# Mutating a minibinder against a dodecin domain-containing protein

Target, a dodecin domain-containing protein: MPPAKDYVRRRRPSPRITSETAKVIKLVGTSTDSWEDAAQSALDDADETLEGITGIEIESQTADVQDGRIQEYTTTIHVSFGLQR

Starting minibinder, 92 residues: RSALEAAVEALENDEDFEIVSWEYPPDAGGLRIEIRFRSRRDPETGRRRLQLEARFPDRPPLRFELSGDRITAELLRELAANFARTLRALLQ

This is the structural model for those sequences.
Amino acid sequence: MPPAKDYVRRRRPSPRITSETAKVIKLVGTSTDSWEDAAQSALDDADETLEGITGIEIESQTADVQDGRIQEYTTTIHVSFGLQR
Amino acid sequence: RSALEAAVEALENDEDFEIVSWEYPPDAGGLRIEIRFRSRRDPETGRRRLQLEARFPDRPPLRFELSGDRITAELLRELAANFARTLRALLQ
Repeated sequence: MPPAKDYVRRRRPSPRITSETAKVIKLVGTSTDSWEDAAQSALDDADETLEGITGIEIESQTADVQDGRIQEYTTTIHVSFGLQR
Repeated sequence: RSALEAAVEALENDEDFEIVSWEYPPDAGGLRIEIRFRSRRDPETGRRRLQLEARFPDRPPLRFELSGDRITAELLRELAANFARTLRALLQ
């Protein structure tokens, strides 16, 4: 299931099908608890609308700080998913 | 002293800083990774932006940031630990 792109995997009309076509979208998640929960929140939203999620990559992690305490964590991710699933 | 400890000292003194170090991770095939600790306080608002950035020769940079008031050494150390963990995962 690598996120290699170039081709859809579900059929083999020739001697070899070596890759799947993938799309990548950018999502921003937030959490009051952690950067991981922020990423999970964004991934959960993607999972509700997409099929064939093959991976995520973190673009950035940021936080807003007030009075010495983090108020909100923000994680920006790229979600890869396959077509025709 | 490490770049992190230099950044902590500057932060504790409420000083702006930009500290650069270079790393040669064993799993990167000899490639050099530039690590930058940057912080600046906006004199008008008093808010500070504190950024960690890793630049690679052949991929987009990794950036983590804290923004706000009273960014403490504890928060900086926590950010740095998380940054290092994420960086190691990227290099695998």

The site ran along a target strand from E57 to Q66, through a loop at D67 and G68, and on to I70, with W35 nearby in a helix. The binder's fourth strand paired with the target strand through backbone hydrogen bonds, while its following loop and second helix added side-chain contacts. Every structure and outcome here reflects a prediction model's view of the interface, not a lab result.

## L79F

With L79F on the binder, predicted affinity decreased relative to the starting design. L79, in the second helix, had rested against target W35, whereas phenylalanine only grazed it. The larger, more rigid ring probably fitted less well beside the tryptophan, and leucine stayed.

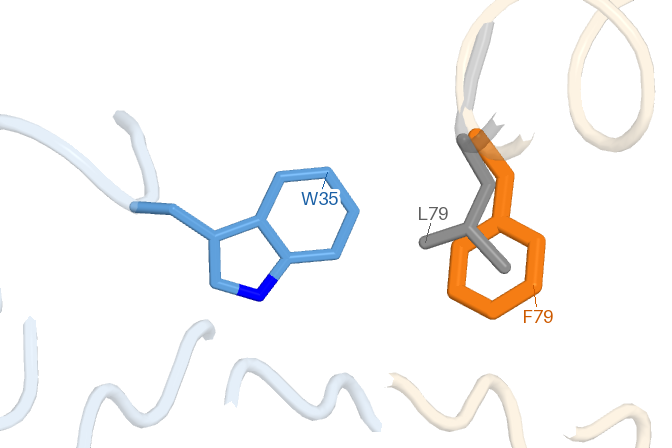
L79F beside target W35, with the old binder laid onto the new pose, the old side chain gray, the new one orange and the target blue. These views use one predicted model apiece and draw its polar contacts as dashes; a bond that most other predictions lack is treated as absent in the text.

## F64T and R70K

The F64T and R70K mutant showed greatly improved predicted binding and became the working design. On the fourth strand, T64 kept phenylalanine's contact with target Q61 and added a hydrogen bond to its backbone. In the loop, K70 kept the salt bridge to target D67 but lost arginine's bond to that residue's backbone. Elsewhere, binder L62 met target I58 and binder T86 engaged target Q61. A smaller residue at 64 may have let the binder settle closer, though this mutant alone could not apportion the credit.

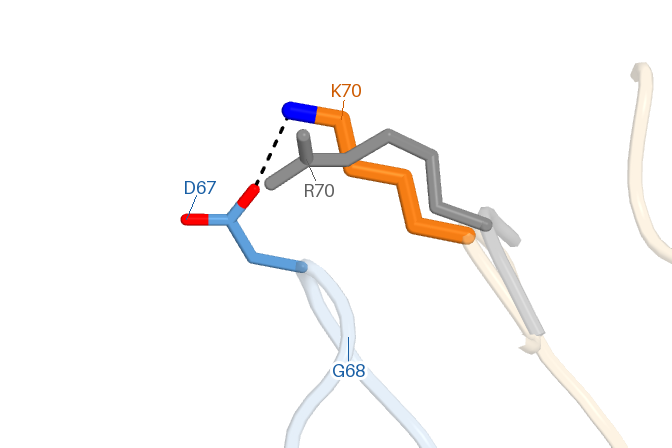
R70K near target D67 and G68, with the old binder laid onto the new pose.

## L62W and A89I

Carrying L62W and A89I, the binder was predicted to underperform the working design. W62 lay against target E59 and Q61 instead of I58, and I89 reached target V8 where alanine had made no lasting contact. Binder R63 lost its backbone pairing with target E59, and binder T86 lost both its contact with target I58 and its hydrogen bond to Q61. The added bulk may have disturbed this end of the interface, and neither mutation was kept.

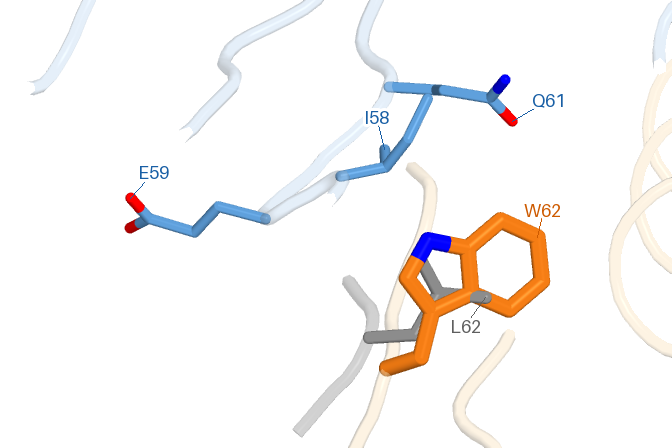
L62W with target I58, E59 and Q61.

## K70Q and L75M

With K70Q and L75M, computed affinity fell below that of the working design, and both were dropped. Neutral Q70 still touched target D67 but could not form a salt bridge. In the helix, M75 kept leucine's contacts with target V65 and G68 while exchanging target I70 for R69. Either the missing charge or the altered hydrophobic packing could explain the decline.

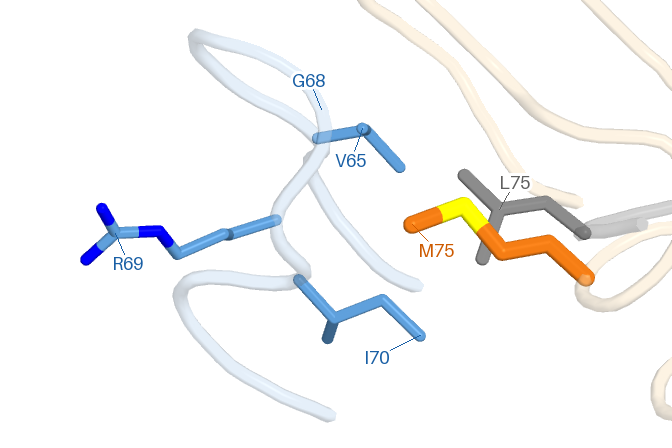
L75M among target V65, G68, R69 and I70.

## E65K and A89Y

The E65K and A89Y mutant showed essentially unchanged predicted binding and was not adopted. Despite the charge reversal, K65 paired with the backbone of target Q61 and A63 and lay against T62, as glutamate had. Y89 made new contacts with target Y7 and I58. Both mutations may have been neutral, or a gain from one may have offset a loss from the other.

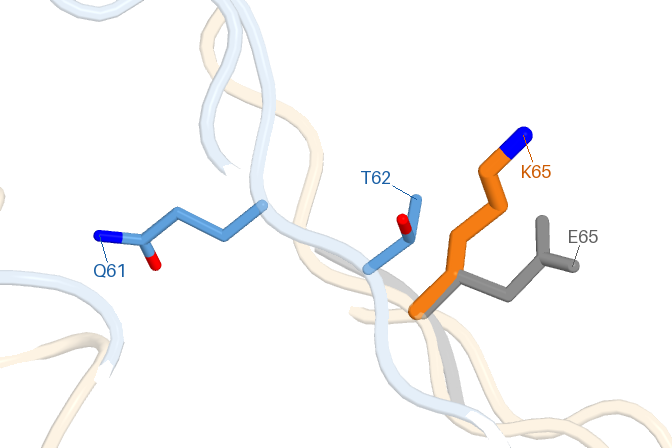
E65K beside target Q61 and T62.

## K70R

The binder carrying K70R roughly matched the working design in modelled binding, so lysine stayed. Both residues lay against target D67 and formed a salt bridge with it. Because this reversion left F64T as the only difference from the start, it identified the threonine as the main source of the earlier gain.

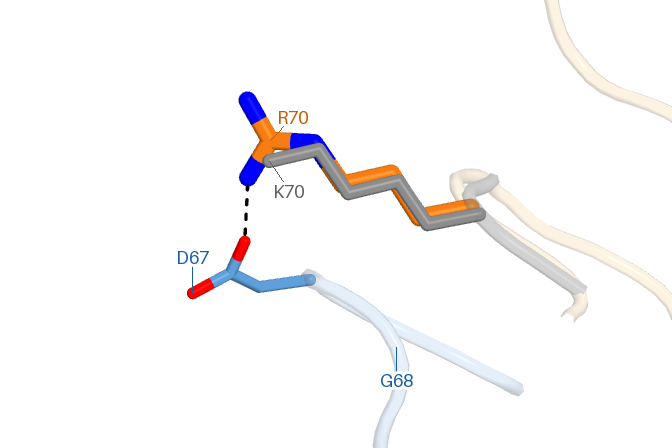
K70R beside target D67 and G68.

## N82S

N82S lowered predicted affinity relative to the working design and was discarded. Like asparagine, serine in this helix position touched target W35 and hydrogen-bonded to target Q61. Binder R85 gained a salt bridge with target E36, while binder T64 lost its bond to the backbone of target Q61. The shorter side chain may have filled the space less well, but the contacts gave no clear explanation.

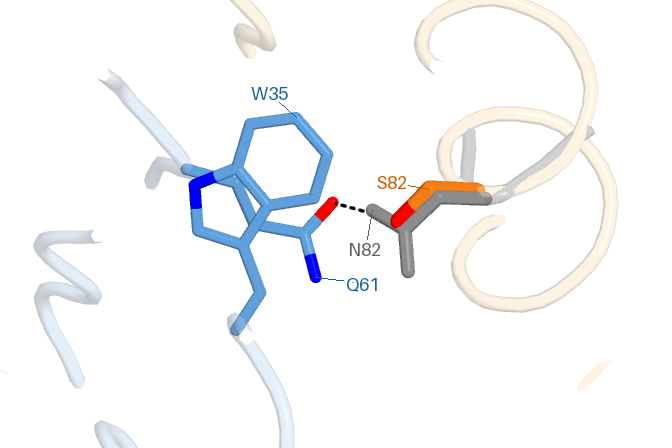
N82S with target W35 and Q61, the old binder superimposed on the new pose.

## L90Q

The L90Q mutant showed improved predicted binding and became the working design. Leucine, near the end of the second helix, had made no consistent contact with the target. Glutamine lay against target E57 and I58 and hydrogen-bonded to the I58 backbone. A polar side chain probably suited this spot, beside an acidic residue and accessible backbone, better than a hydrocarbon did.

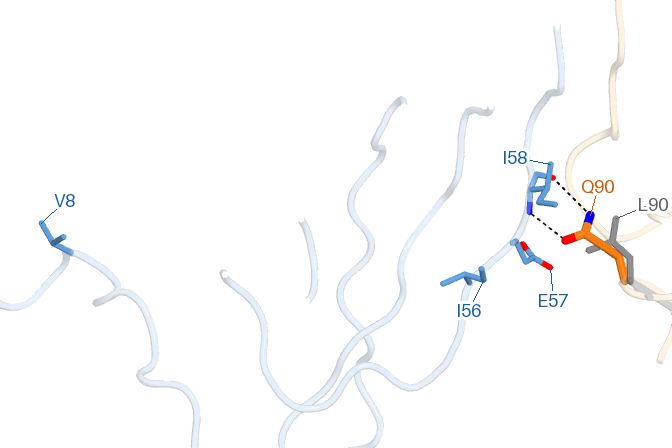
L90Q with target V8, I56, E57 and I58.

## E65R and T86S

Carrying E65R and T86S, the binder fell far short of the working design in predicted binding. R65 preserved glutamate's backbone pairing and its contact with target T62. S86 still hydrogen-bonded to target Q61 but, lacking threonine's methyl group, no longer packed against target I58 or Q61. That loss was a plausible cause, although the arginine could also have contributed. Neither mutation was retained.

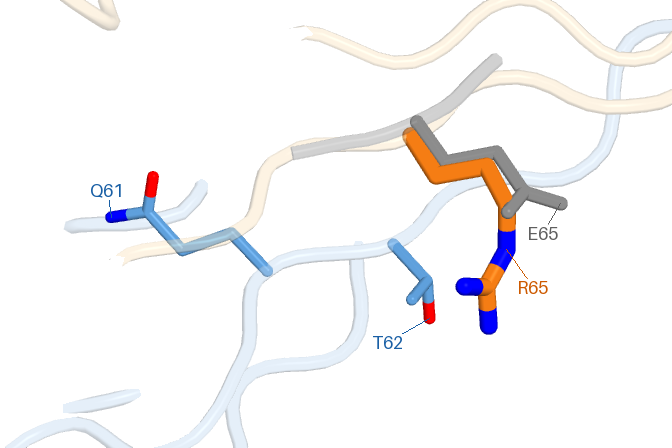
E65R near target Q61 and T62, with the old binder laid onto the new pose.

## I71T

With I71T on the binder, predicted affinity dropped sharply, and the working design stood. I71 had given the binder loop a hydrophobic contact with target V65. The mutant could not be placed reliably on the target, so its contacts were unknown. Threonine is smaller and more polar, and it may have been a poor partner for the valine.

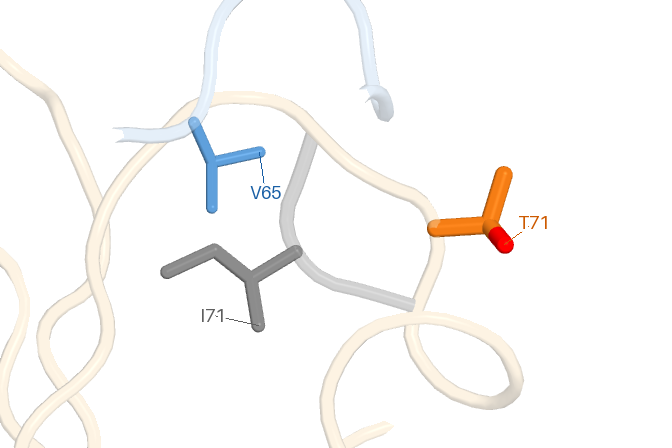
I71T beside target V65, with the mutant laid onto the earlier design's pose.

## D69P and I71Q

The D69P and I71Q mutant showed greatly reduced predicted binding and was set aside. Binder D69 had hydrogen-bonded to the backbone of target V65, D67 and G68, but proline only brushed V65 and Q66. Q71 scarcely reached target V65, the binder shifted, and its K70 lost the salt bridge to target D67. Proline has no backbone NH to donate and glutamine is a polar substitute for isoleucine, so either could have loosened the loop.

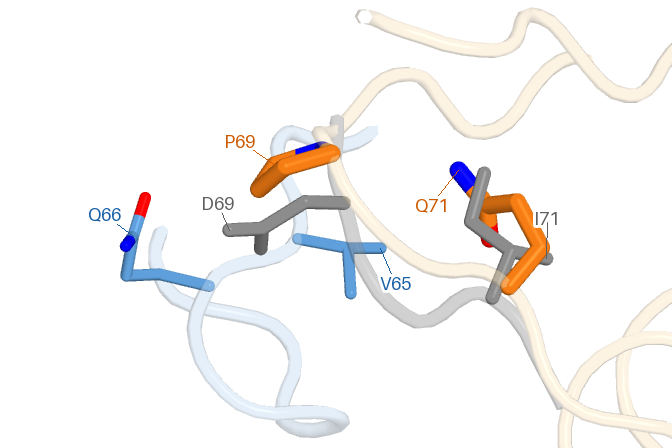
D69P and I71Q near target V65 and Q66, the old binder superimposed on the new pose.

## E65L and Q90W

The binder carrying E65L and Q90W was predicted to underperform the working design by a wide margin. L65 kept the same strand contacts as glutamate. W90 retained a hydrogen bond to the backbone of target I58 but no longer nestled against E57 and I58, and binder T86 lost its packing with target Q61. Tryptophan may have been too bulky, but its effect could not be separated from the leucine's. Both were dropped.

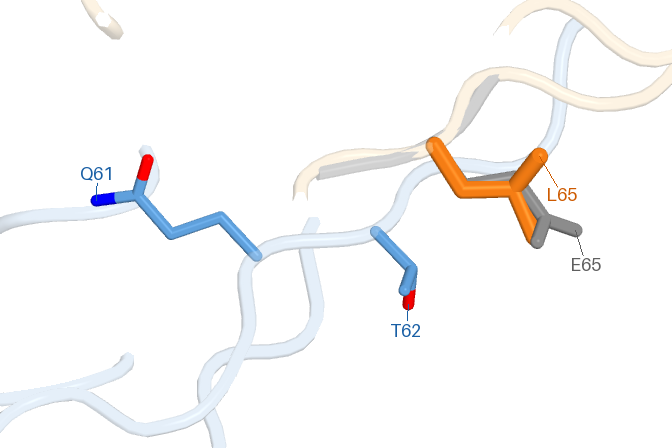
E65L beside target Q61 and T62.

## E65N

E65N alone decreased computed affinity steeply and was not kept. Asparagine still paired with target Q61 and A63 and touched T62, so the contacts did not explain the result. Its low preference for strands was one possible reason. Since a mutation at binder position 65 could matter this much unaided, the losses seen with E65R and E65L could not simply be assigned to their companion mutations.

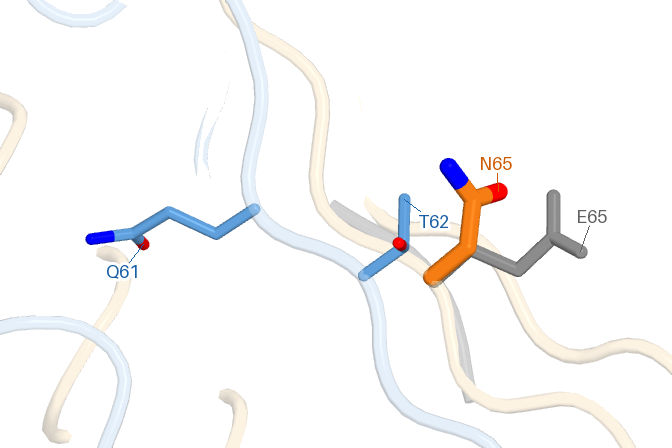
E65N near target Q61 and T62, with the old binder laid onto the new pose.

## E65T and Q90Y

The E65T and Q90Y mutant showed reduced predicted binding, leaving the working design unchanged. T65 held its backbone pairing but lost contact with target T62. Y90 touched and hydrogen-bonded to target E57 while giving up I58, and binder R63 came unpaired from target E59. Threonine generally favors strands, so strand preference alone seemed unlikely to account for this result, and neither mutation was isolated.

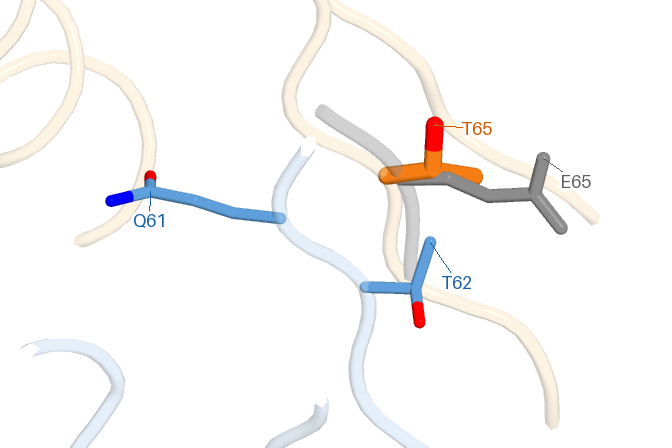
E65T beside target Q61 and T62.

## D69L and Q90V

Carrying D69L and Q90V, the binder trailed the working design by a large margin in modelled binding. Of aspartate's contacts, L69 kept only the backbone pairing with target V65, losing those with Q66, D67 and G68. V90 had no stable contact with the target, much like the original leucine. Hydrophobic residues thus removed polar contacts at both ends of the site, either of which might have mattered. Neither was carried forward.

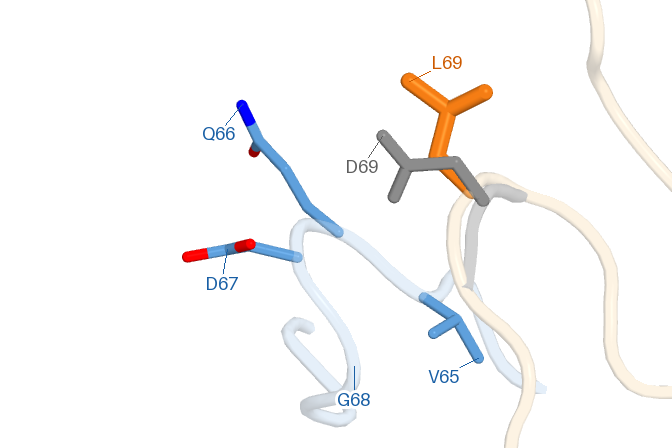
D69L with target V65, Q66, D67 and G68.

## Q90H

With Q90H, predicted affinity stayed about level with the working design, and glutamine remained. Histidine lay against target E57 but lost both the packing and the hydrogen bond with target I58. That bond therefore appeared dispensable, and the benefit at this position may have come from a medium-sized polar residue reaching E57.

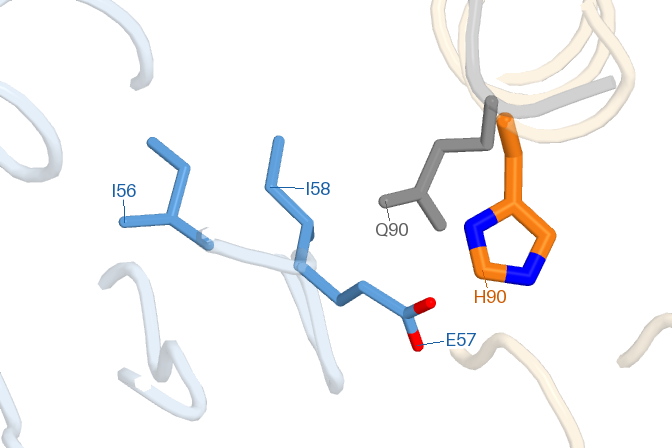
Q90H with target I56, E57 and I58.

## P61K and R63H

The P61K and R63H mutant showed little change in predicted binding and was not adopted. Binder loop residue 61 only skimmed target E59, whether as proline or lysine. H63 kept arginine's backbone pairing with target E59 and Q61 and added contact with S60, while binder T64 lost its contacts with target Q61. Because the pairing used main-chain atoms, it could plausibly survive a change of side chain.

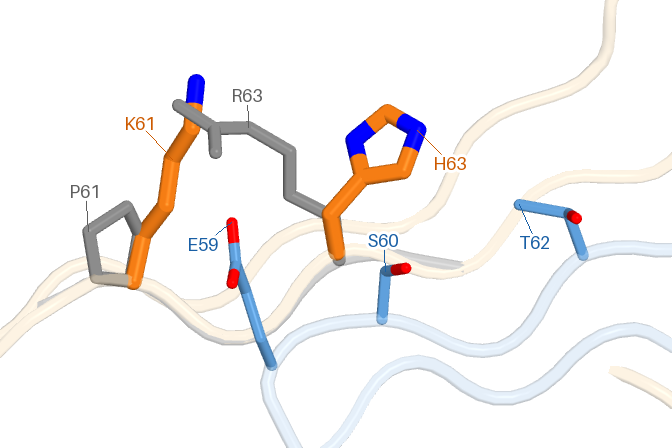
R63H and P61K near target E59, S60 and T62, the old binder superimposed on the new pose.

## The final design: F64T, R70K and L90Q

The best design overall carried F64T, R70K and L90Q, and it was predicted to bind far better than the start.

Final sequence: RSALEAAVEALENDEDFEIVSWEYPPDAGGLRIEIRFRSRRDPETGRRRLQLEARFPDRPPLRTELSGDKITAELLRELAANFARTLRAQLQ

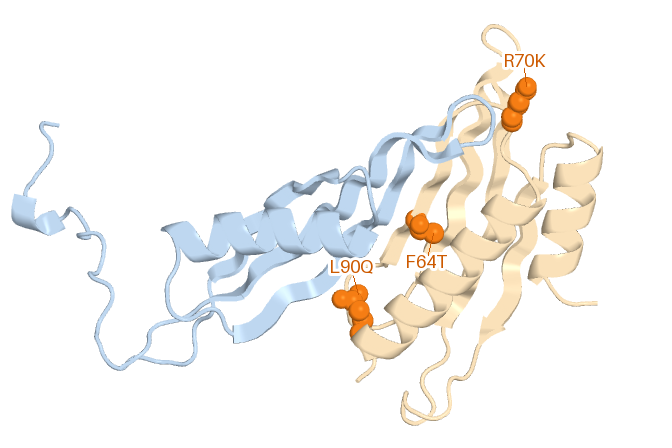
The whole final complex, with the target pale blue, the binder pale orange and the side chains changed by F64T, R70K and L90Q as orange spheres.

## What the predictions favored

The predictions favored a binder that paired its backbone with the target strand through positions 63, 65, 67 and 69. Along that stretch, the largest gain came from small, polar threonine at binder position 64, facing target Q61. Its bond to the target backbone disappeared in some mutants that fared equally well, so size may have mattered as much as bonding. Glutamate was the safest choice at binder position 65, where asparagine was costly and lysine was tolerated in the company of A89Y.

In the binder loop, the favored residues were aspartate at 69, hydrophobic isoleucine at 71 against target V65, and either lysine or arginine at 70 opposite target D67. Along the binder helix, the predictions supported keeping L75 against target V65 and I70, L79 and N82 beside target W35, and T86 against target I58 and Q61. Binder position 90 did best with glutamine or histidine reaching target E57.

The clearest mutations to avoid, each tested alone, were E65N, I71T, L79F and N82S. Paired mutations gave less direct warnings against tryptophan at binder positions 62 and 90, proline or leucine at 69, serine at 86, and loss of the positive charge at 70. Added hydrophobic bulk never improved predicted binding, and the gains came from modest polar side chains beside the target strand, with the hydrophobic contacts at target V65 and W35 left intact.